# Mutating an antibody Fv against a y4mF-family transcriptional regulator

The target, a y4mF-family transcriptional regulator from Bacillaceae: MNNDGRKHELVNQAIEDFGGLLQDYRRKYFLTLEDMASLVGCSASYIHRIEHGKRNPEIDFRIKVLTMGMNWSTERVYLFLEEVIYREQKRKAE

The starting Fv, numbered sequentially along each chain: VH: EVHLVESGGALVKPGGSLKLSCAASGFISKNDLRSWVRQTPDKRLEWVATISNIGGRAYYPDSVKGQFTISRDNAKNTLYLQMSSLKSEDTAMYYCSITDKDGFLYWGQGTSVTVSS VL: DVLMTQTPLSLPVSLGDQASISCKSSQSSQDGTGSWFLEWYLQKPGQSPKLLVYKVSNQNSGVPDRFSGSGSGTDFTLKISRVEAEDLGTYYCFQQYDGGPAFGGGTKLEIK

Here is the predicted structure of the unmutated complex.
């Protein structure tokens, strides 16, 4: 079983295309907008807007979605945060 | 590791009924999908049922809707497939599968169902 | 319901040959979101399927560079640039839609 590359790609997608990541997961696991909204603690309309690029949620809300809605492990959240910090540091250095 | 063991496959007459079981063991995530997939004699894989943990909803292709019923018993970590009104085209090896929270697909060794007069 | 048609069903090759496997979907999974659920798996006898490629073209970790996926819409391809003995087995495309998972019928990669 080899999942290391997939974990890295999911982290990159969570930064670069959060709406797409969320929609892919929801559809793959047969979750309605209402199911996801209930898991995360927001409106189905808000989930819909995120998935279609009409909202760009802040990092704290992304973590809520990733953990409560998409069942990400603490390890994967850690990798996500490391990558966010790395990209911010790289951007400031440029 | 996830281990899946199917059972209950048999030779049945057309119009008969059969209930398959799939016992799961090992590490299994809370938010998984569980499915039944059959491999027909011509080696085609056909999805026949999925049940989600969230919401408890079952999904079927039109070809078996109303004929098959998927269910799960989370306390026993067991997945079931109730089949009724069986026809010769339902002859196949039946596999259970789990898609875990990370998208990895696990499936068992299968149980054989033959529908013949 | 979505049908996934794989061709060829059997693909005899010599070691070192290029191999190409086609998967065609009866319906597109791209409904304006840009999401592609298409995956490729290799199954050897007595083993569980192993993920080779996810989201059409993303190579899974540890998979040799000789495996590549491509495609869009309803047409998808898995290529193996130089077939090795360890690549032999049955390949399946797999796609998840709102209407349920769909598998291709399989392609047996075997020695001539």
């Amino acid at each position: 079983m080899n999942n290391d590359g997939r974990k890295h790609e999911l982290v990159n997608q969570a930064i670069e295309d959060f709406g797409g990541l969320l929609q892919d997961y929801r559809r793959k696991y047969f979750l309605t907008l209402e199911d996801m909204a209930s898991l995360v603690g927001c409106s189905a309309s808000y989930i819909h807007r995120i998935e279609h690029g009409k909202r760009n949620p802040e990092i704290d809300f992304r973590i809520k979605v990733l953990t409560m809605g998409m069942n990400w492990s603490t390890e994967r959240v850690y990798l996500f945060l490391e990558e966010v910090i790395y990209r911010e540091q790289k951007r400031k250095a440029e | 590791e996830v281990h899946l063991v199917e059972s209950g496959g048999a030779l049945v007459k057309p119009g008969g009924s059969l209930k398959l079981s799939c016992a799961a063991s090992g590490f299994i995530s809370k938010n998984d999908l569980r499915s039944w997939v059959r491999q027909t004699p011509d080696k085609r894989l056909e999805w026949v049922a999925t049940i989600s943990n969230i919401g408890g909803r079952a999904y079927y292709p039109d070809s078996v809707k109303g004929q098959f019923t998927i269910s799960r018993d989370n306390a026993k970590n067991t997945l079931y497939l109730q089949m009724s009104s069986l026809k010769s085209e339902d002859t196949a090896m039946y596999y259970c599968s789990i898609t875990d929270k990370d998208g990895f697909l696990y499936w068992g060794q299968g149980t054989s169902v033959t529908v013949s007069s | 319901d979505v049908l996934m048609t794989q061709t060829p069903l059997s693909l005899p090759v010599s070691l070192g040959d290029q191999a190409s496997i086609s998967c065609k979907s009866s319906q597109s999974s791209q409904d304006g979101t840009g999401s592609w659920f298409l995956e490729w798996y290799l199954q050897k006898p007595g083993q569980s399927p192993k993920l080779l490629v996810y989201k059409v073209s993303n190579q899974n970790s540890g998979v040799p560079d000789r495996f590549s996926g491509s495609g869009s819409g309803t047409d998808f391809t898995l290529k193996i640039s130089r077939v090795e003995a360890e690549d032999l087995g049955t390949y399946y495309c797999f796609q998840q839609y709102d209407g349920g998972p769909a598998f291709g019928g399989g392609t047996k990669l075997e020695i001539k």

All structures and binding outcomes here are computed predictions, not measurements.

## Round 1: heavy G103A/light K55A

The heavy G103 backbone hydrogen-bonds to target K28 and Y29, while light K55 bonds to target Q13 and D24. The variant's predicted affinity matches that of the starting design, which remains the baseline. Both alanines give up these bonds, but the pose shifts and heavy D102 finds a backbone bond to target Y29, perhaps compensating.

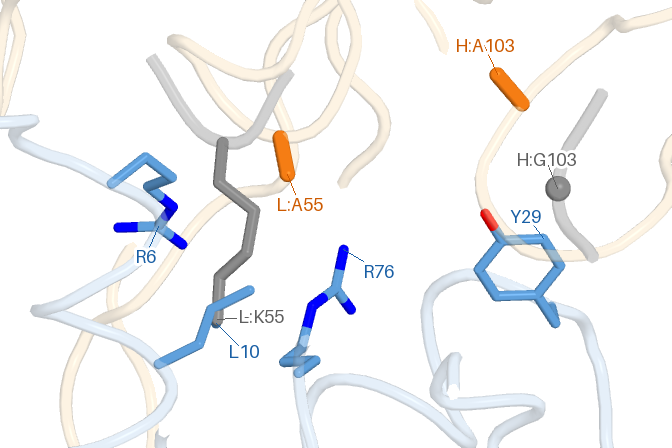
Heavy G103A/light K55A near target R6, L10, Y29 and R76, with old side chains gray, new ones orange and target residues blue. These views use one predicted model apiece and draw its polar contacts as dashes; some don't hold up in repeat predictions, and the text doesn't count them.

## Round 2: heavy Y59I/D100N

Heavy Y59 packs against target F30 and bonds to its backbone; the heavy D100 backbone bonds to target Y29. Introduced into the baseline, the mutations produce a predicted loss in binding and are dropped. No reliable pose emerges. Isoleucine lacks tyrosine's ring and hydroxyl, but either mutation could be responsible.

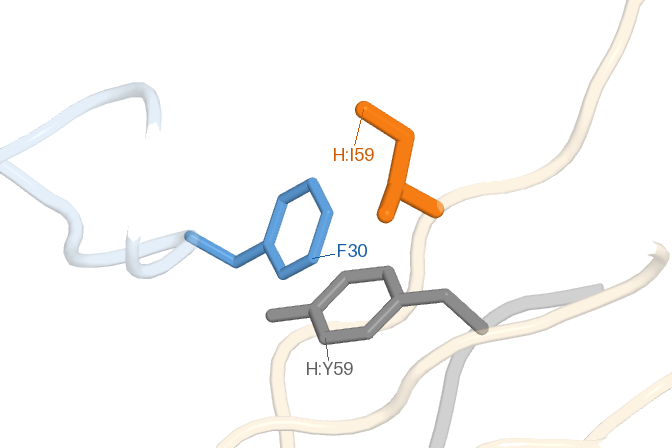
Heavy Y59I beside target F30.

## Round 3: heavy F104T/light D31Q

Heavy F104 rests on target N3, and light D31 forms a salt bridge with target R27. The modelled variant looks neither better nor worse, so the baseline stands. Threonine makes no lasting contact and glutamine only grazes R27, suggesting that both original contacts are dispensable.

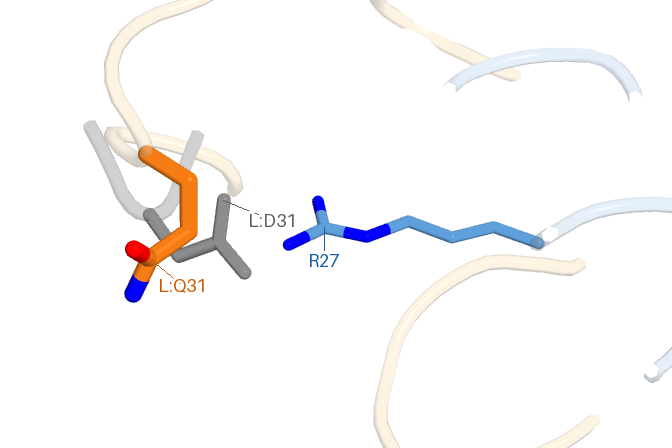
Light D31Q beside target R27.

## Round 4: heavy S52N/light D31N

Heavy S52 hardly reaches target Y29, while light D31 pairs with target R27. The variant is a better predicted binder and becomes the baseline. Heavy N52 bonds to the backbone of target Y29 and F30, and light N31 switches to target D24. An amide can donate hydrogen bonds to an acid that aspartate would repel, though either asparagine may supply the gain.

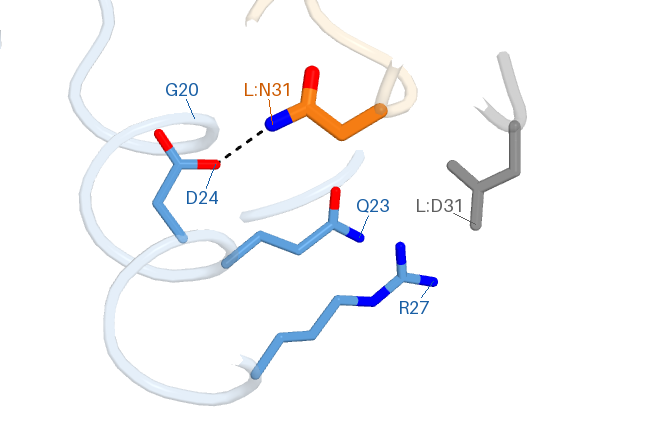
Light D31N near target G20, Q23, D24 and R27.

## Round 5: heavy S29A/D102E

Heavy S29 brushes target N71, and heavy D102 packs and forms a salt bridge with target R76. With these mutations we expect looser binding, so neither is kept. The pose becomes uncertain. Glutamate preserves the charge, but its extra length may suit the bridge poorly; the alanine's effect cannot be separated.

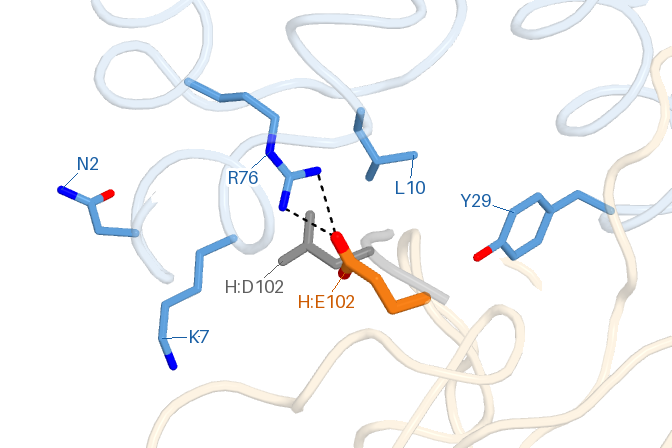
Heavy D102E near target L10, Y29 and R76.

## Round 6: heavy T50E/light N31S

Heavy T50 lies against target F30, and light N31 bonds to target D24. Computed affinity turns out far lower, and the pair is discarded. The complex has no dependable pose. Burying a charge against phenylalanine is a plausible cost, and the shorter serine may also miss D24.

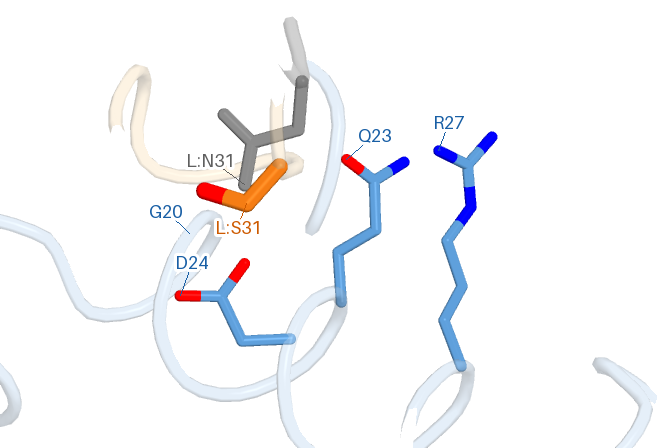
Light N31S, overlaid on the earlier pose, near target D24 and R27.

## Round 7: heavy T99L/light G32S

Heavy T99 packs against target Y29, while light G32 scarcely meets target Q23. Predicted affinity is higher than the baseline's, and both mutations carry forward. Leucine covers target K28 as well as Y29. Serine bonds to target Q13, D24 and the G20 backbone. Added nonpolar surface and a small, well-placed hydroxyl could each help.

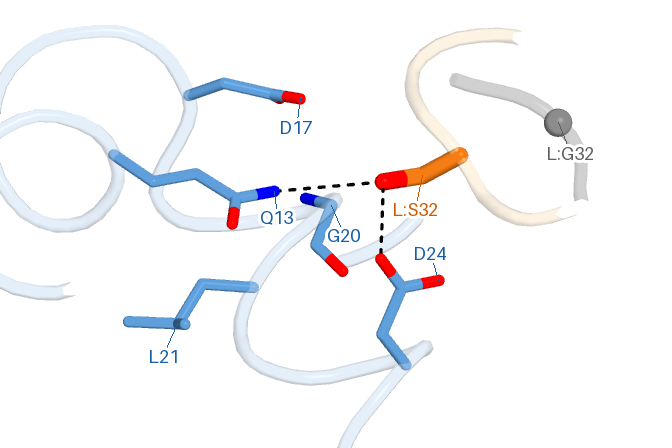
Light G32S near target Q13, D17, G20 and D24.

## Round 8: heavy L33I/R57P

Heavy L33 packs against target Y29 and F30; heavy R57 forms a salt bridge with target D35. The mutations bring a modelled loss in binding and are rejected. Isoleucine keeps both aromatic contacts, whereas proline loses touch with the target. The missing bridge, or proline's constraint on the loop, is the likelier cause.

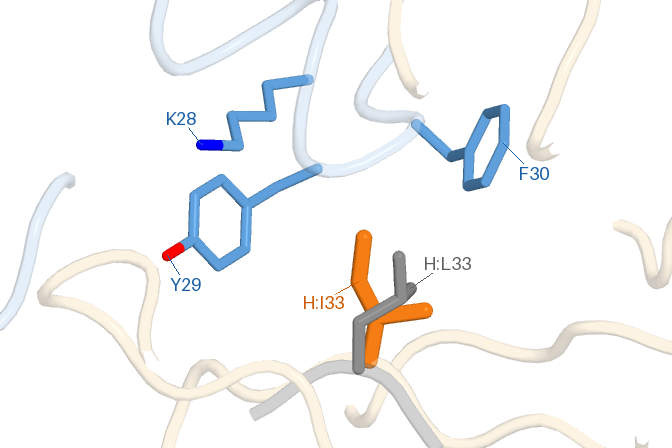
Heavy L33I near target K28, Y29 and F30.

## Round 9: heavy D100V/light S32R

The heavy D100 backbone bonds to target Y29, and light S32 nestles among target Q13, G20 and D24. In the prediction this looks like a far worse binder, so the baseline stays. Arginine gains a salt bridge with target D17 but loses the Q13 bond, while both valine and heavy G103 lose backbone bonds to Y29. Since D100N also appears in a weaker variant, the aspartate may help shape the loop.

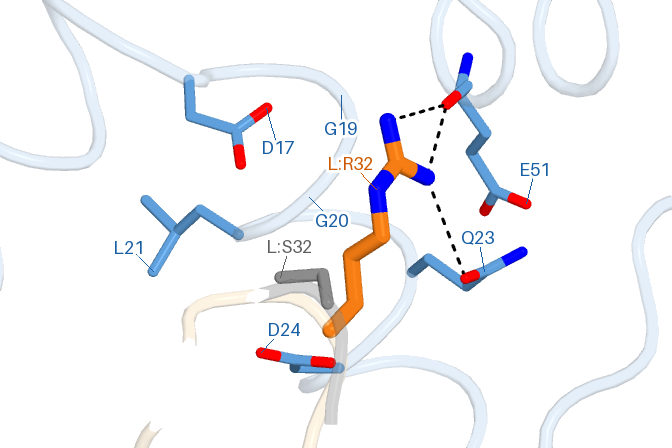
Light S32R near target D17, G20, D24 and E51.

## Round 10: heavy N31R/G103Y

Heavy N31 now bonds to target N71, and the heavy G103 backbone to target R6 and Y29. The variant is predicted to bind better and replaces the baseline. Arginine reaches target L39 and the M68 backbone while still touching N71. Tyrosine packs among target R6, L10, Y25, K28 and Y29, apparently filling space that glycine or alanine cannot. Both may contribute.

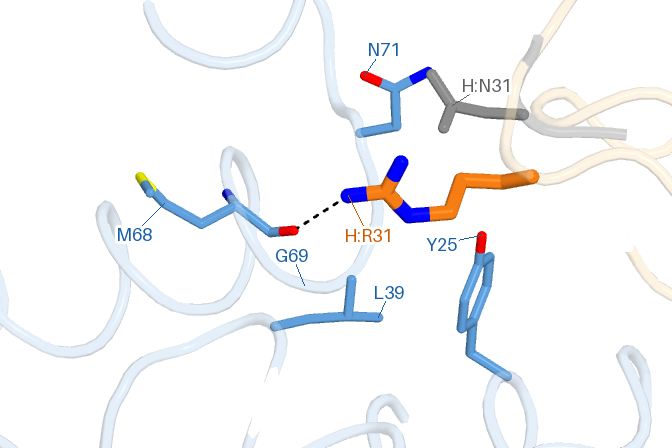
Heavy N31R near target Y25, L39, M68, G69 and N71.

## Round 11: heavy R31V/I54K

Heavy R31 spans target L39, M68 and N71, and heavy I54 packs against target L31, D35 and L39. Here we expect looser binding, and neither mutation survives. Valine touches target Y25 and Y29 instead, and lysine retains only L39. Lost reach and a charge on a largely nonpolar patch are both plausible penalties.

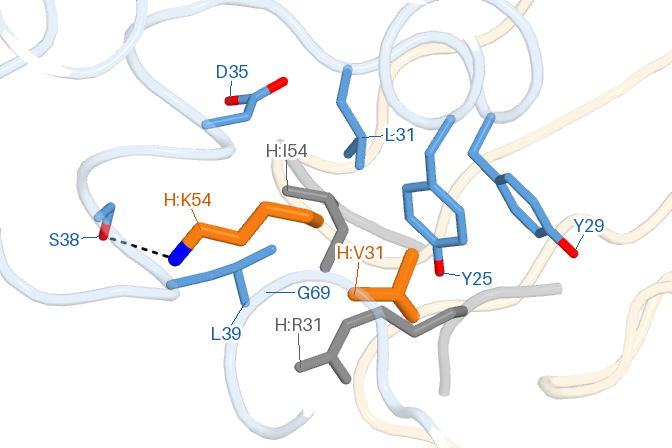
Heavy R31V/I54K near target Y25, Y29, L31, D35 and L39.

## Round 12: heavy S29F/light Y97R

Heavy S29 skims target N71; light Y97 bonds to target D24 and packs against D24 and R27. Computed affinity turns out about the same, leaving the baseline in place. Phenylalanine finds no steady partner, and arginine sits near the like-charged R27. New bonds from light N31 to target D24 and light S32 to target Q23 may offset that repulsion.

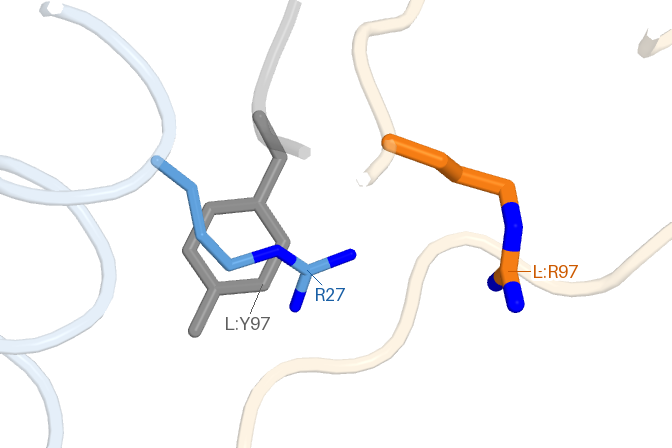
Light Y97R beside target R27.

## Round 13: heavy F104D/light Q96G

Heavy F104 rests on target N3, while light Q96 packs against and bonds to target K28. Predicted affinity rises, making this the baseline. Aspartate just grazes target N2, and glycine keeps only a backbone bond to K28. Light N31 and S32 gain bonds to target D24 and Q23, but they also do so in round 12, so the contacts do not readily explain the improvement.

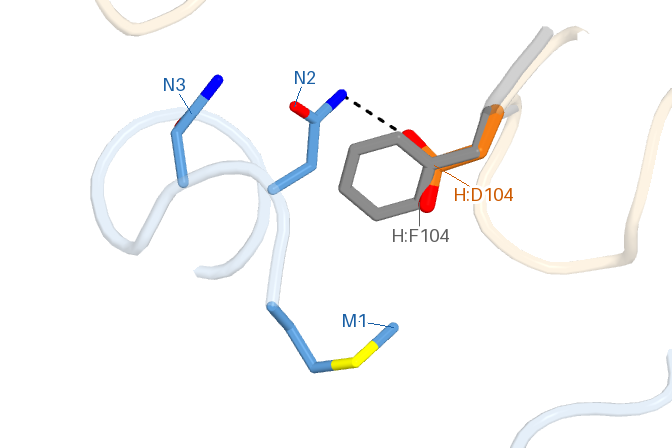
Heavy F104D near target M1, N2 and N3.

## Round 14: light T33S/G99N

Light T33 bonds to target D17 and packs against D17 and G20; light G99 only brushes target R27. The mutations produce no net change in modelled binding and are set aside. Serine loses the packing but keeps the bond, suggesting that the hydroxyl matters more than the methyl. Asparagine remains peripheral.

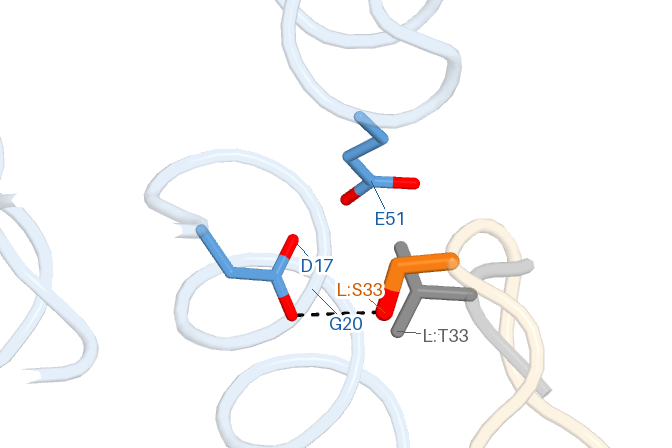
Light T33S near target D17, G20 and E51.

## Round 15: heavy I54V/light Y97S

Heavy I54 covers target L31, D35 and L39, and light Y97 lies against target R27. The variant looks like a worse binder in the prediction and is dropped. Valine keeps all three partners, but serine hardly touches R27. Light F37 also loses R27, and heavy L33 and T50 lose target F30, so smaller side chains may loosen the surrounding packing.

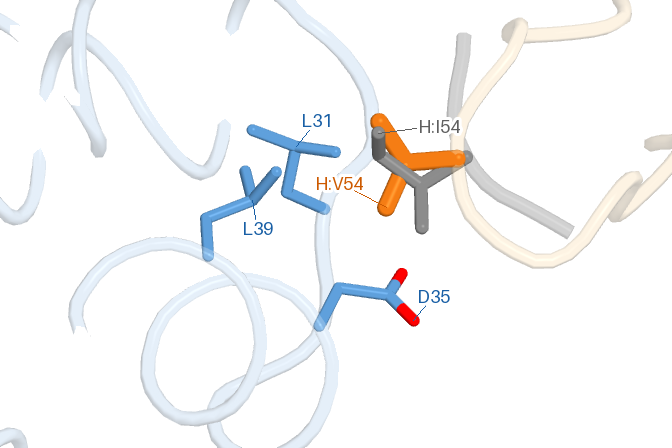
Heavy I54V near target L31, D35 and L39.

## Round 16: heavy L33P/K101I

Heavy L33 contacts target Y29 and F30, and heavy K101 rests on target N71. The variant is a far worse predicted binder and is discarded. Isoleucine keeps N71 and adds a backbone bond to Y29, but proline loses F30, and heavy R31 loses target L39 and G69. Proline may distort the loop bearing R31, although neither mutation is tested alone.

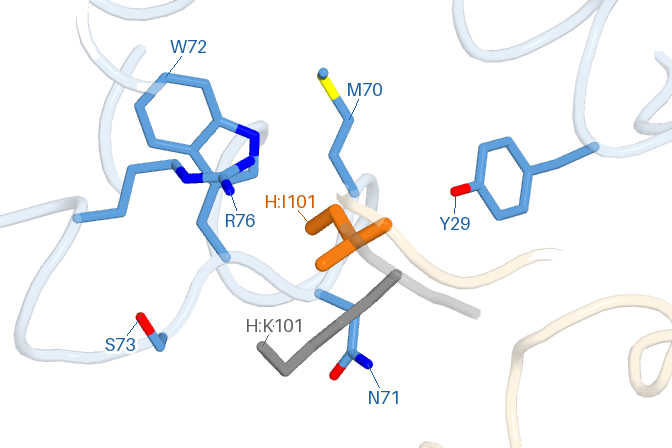
Heavy K101I near target Y29, N71 and R76.

## The resulting design

The best design comes from round 13 and carries heavy N31R/S52N/T99L/G103Y/F104D and light D31N/G32S/Q96G. It is predicted to bind far better than the start, with a confidently modelled interface.

Its sequence: VH: EVHLVESGGALVKPGGSLKLSCAASGFISKRDLRSWVRQTPDKRLEWVATINNIGGRAYYPDSVKGQFTISRDNAKNTLYLQMSSLKSEDTAMYYCSILDKDYDLYWGQGTSVTVSS VL: DVLMTQTPLSLPVSLGDQASISCKSSQSSQNSTGSWFLEWYLQKPGQSPKLLVYKVSNQNSGVPDRFSGSGSGTDFTLKISRVEAEDLGTYYCFQGYDGGPAFGGGTKLEIK

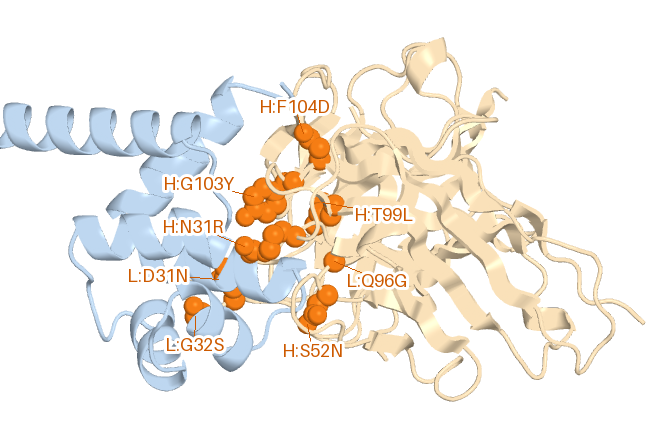
The final complex, with the target pale blue, the binder pale orange and mutated side chains as orange spheres.

## What the target wants

The predictions favor close packing around target K28, Y29 and F30, using leucines at heavy 33 and 99, tyrosines at heavy 59 and 103, and a small, uncharged heavy T50. Heavy N52 bonds to the target backbone there. Nearby, heavy I54 covers target L31 and L39, and the long heavy R31 reaches the backbone of target M68 and G69.

Around this core, the favored design pairs heavy R57 with target D35, heavy D102 with R76, light E39 with K28 and light D98 with R27. Small polar side chains at light 31 to 33 suit target D17, Q23 and D24.

Because mutations come in pairs, individual effects remain inferences. With that limit, the predictions argue against charge at heavy 50 or 54, proline at heavy 33 or 57, replacing heavy D100, lengthening heavy D102, a bulky light 32 and a small light 97.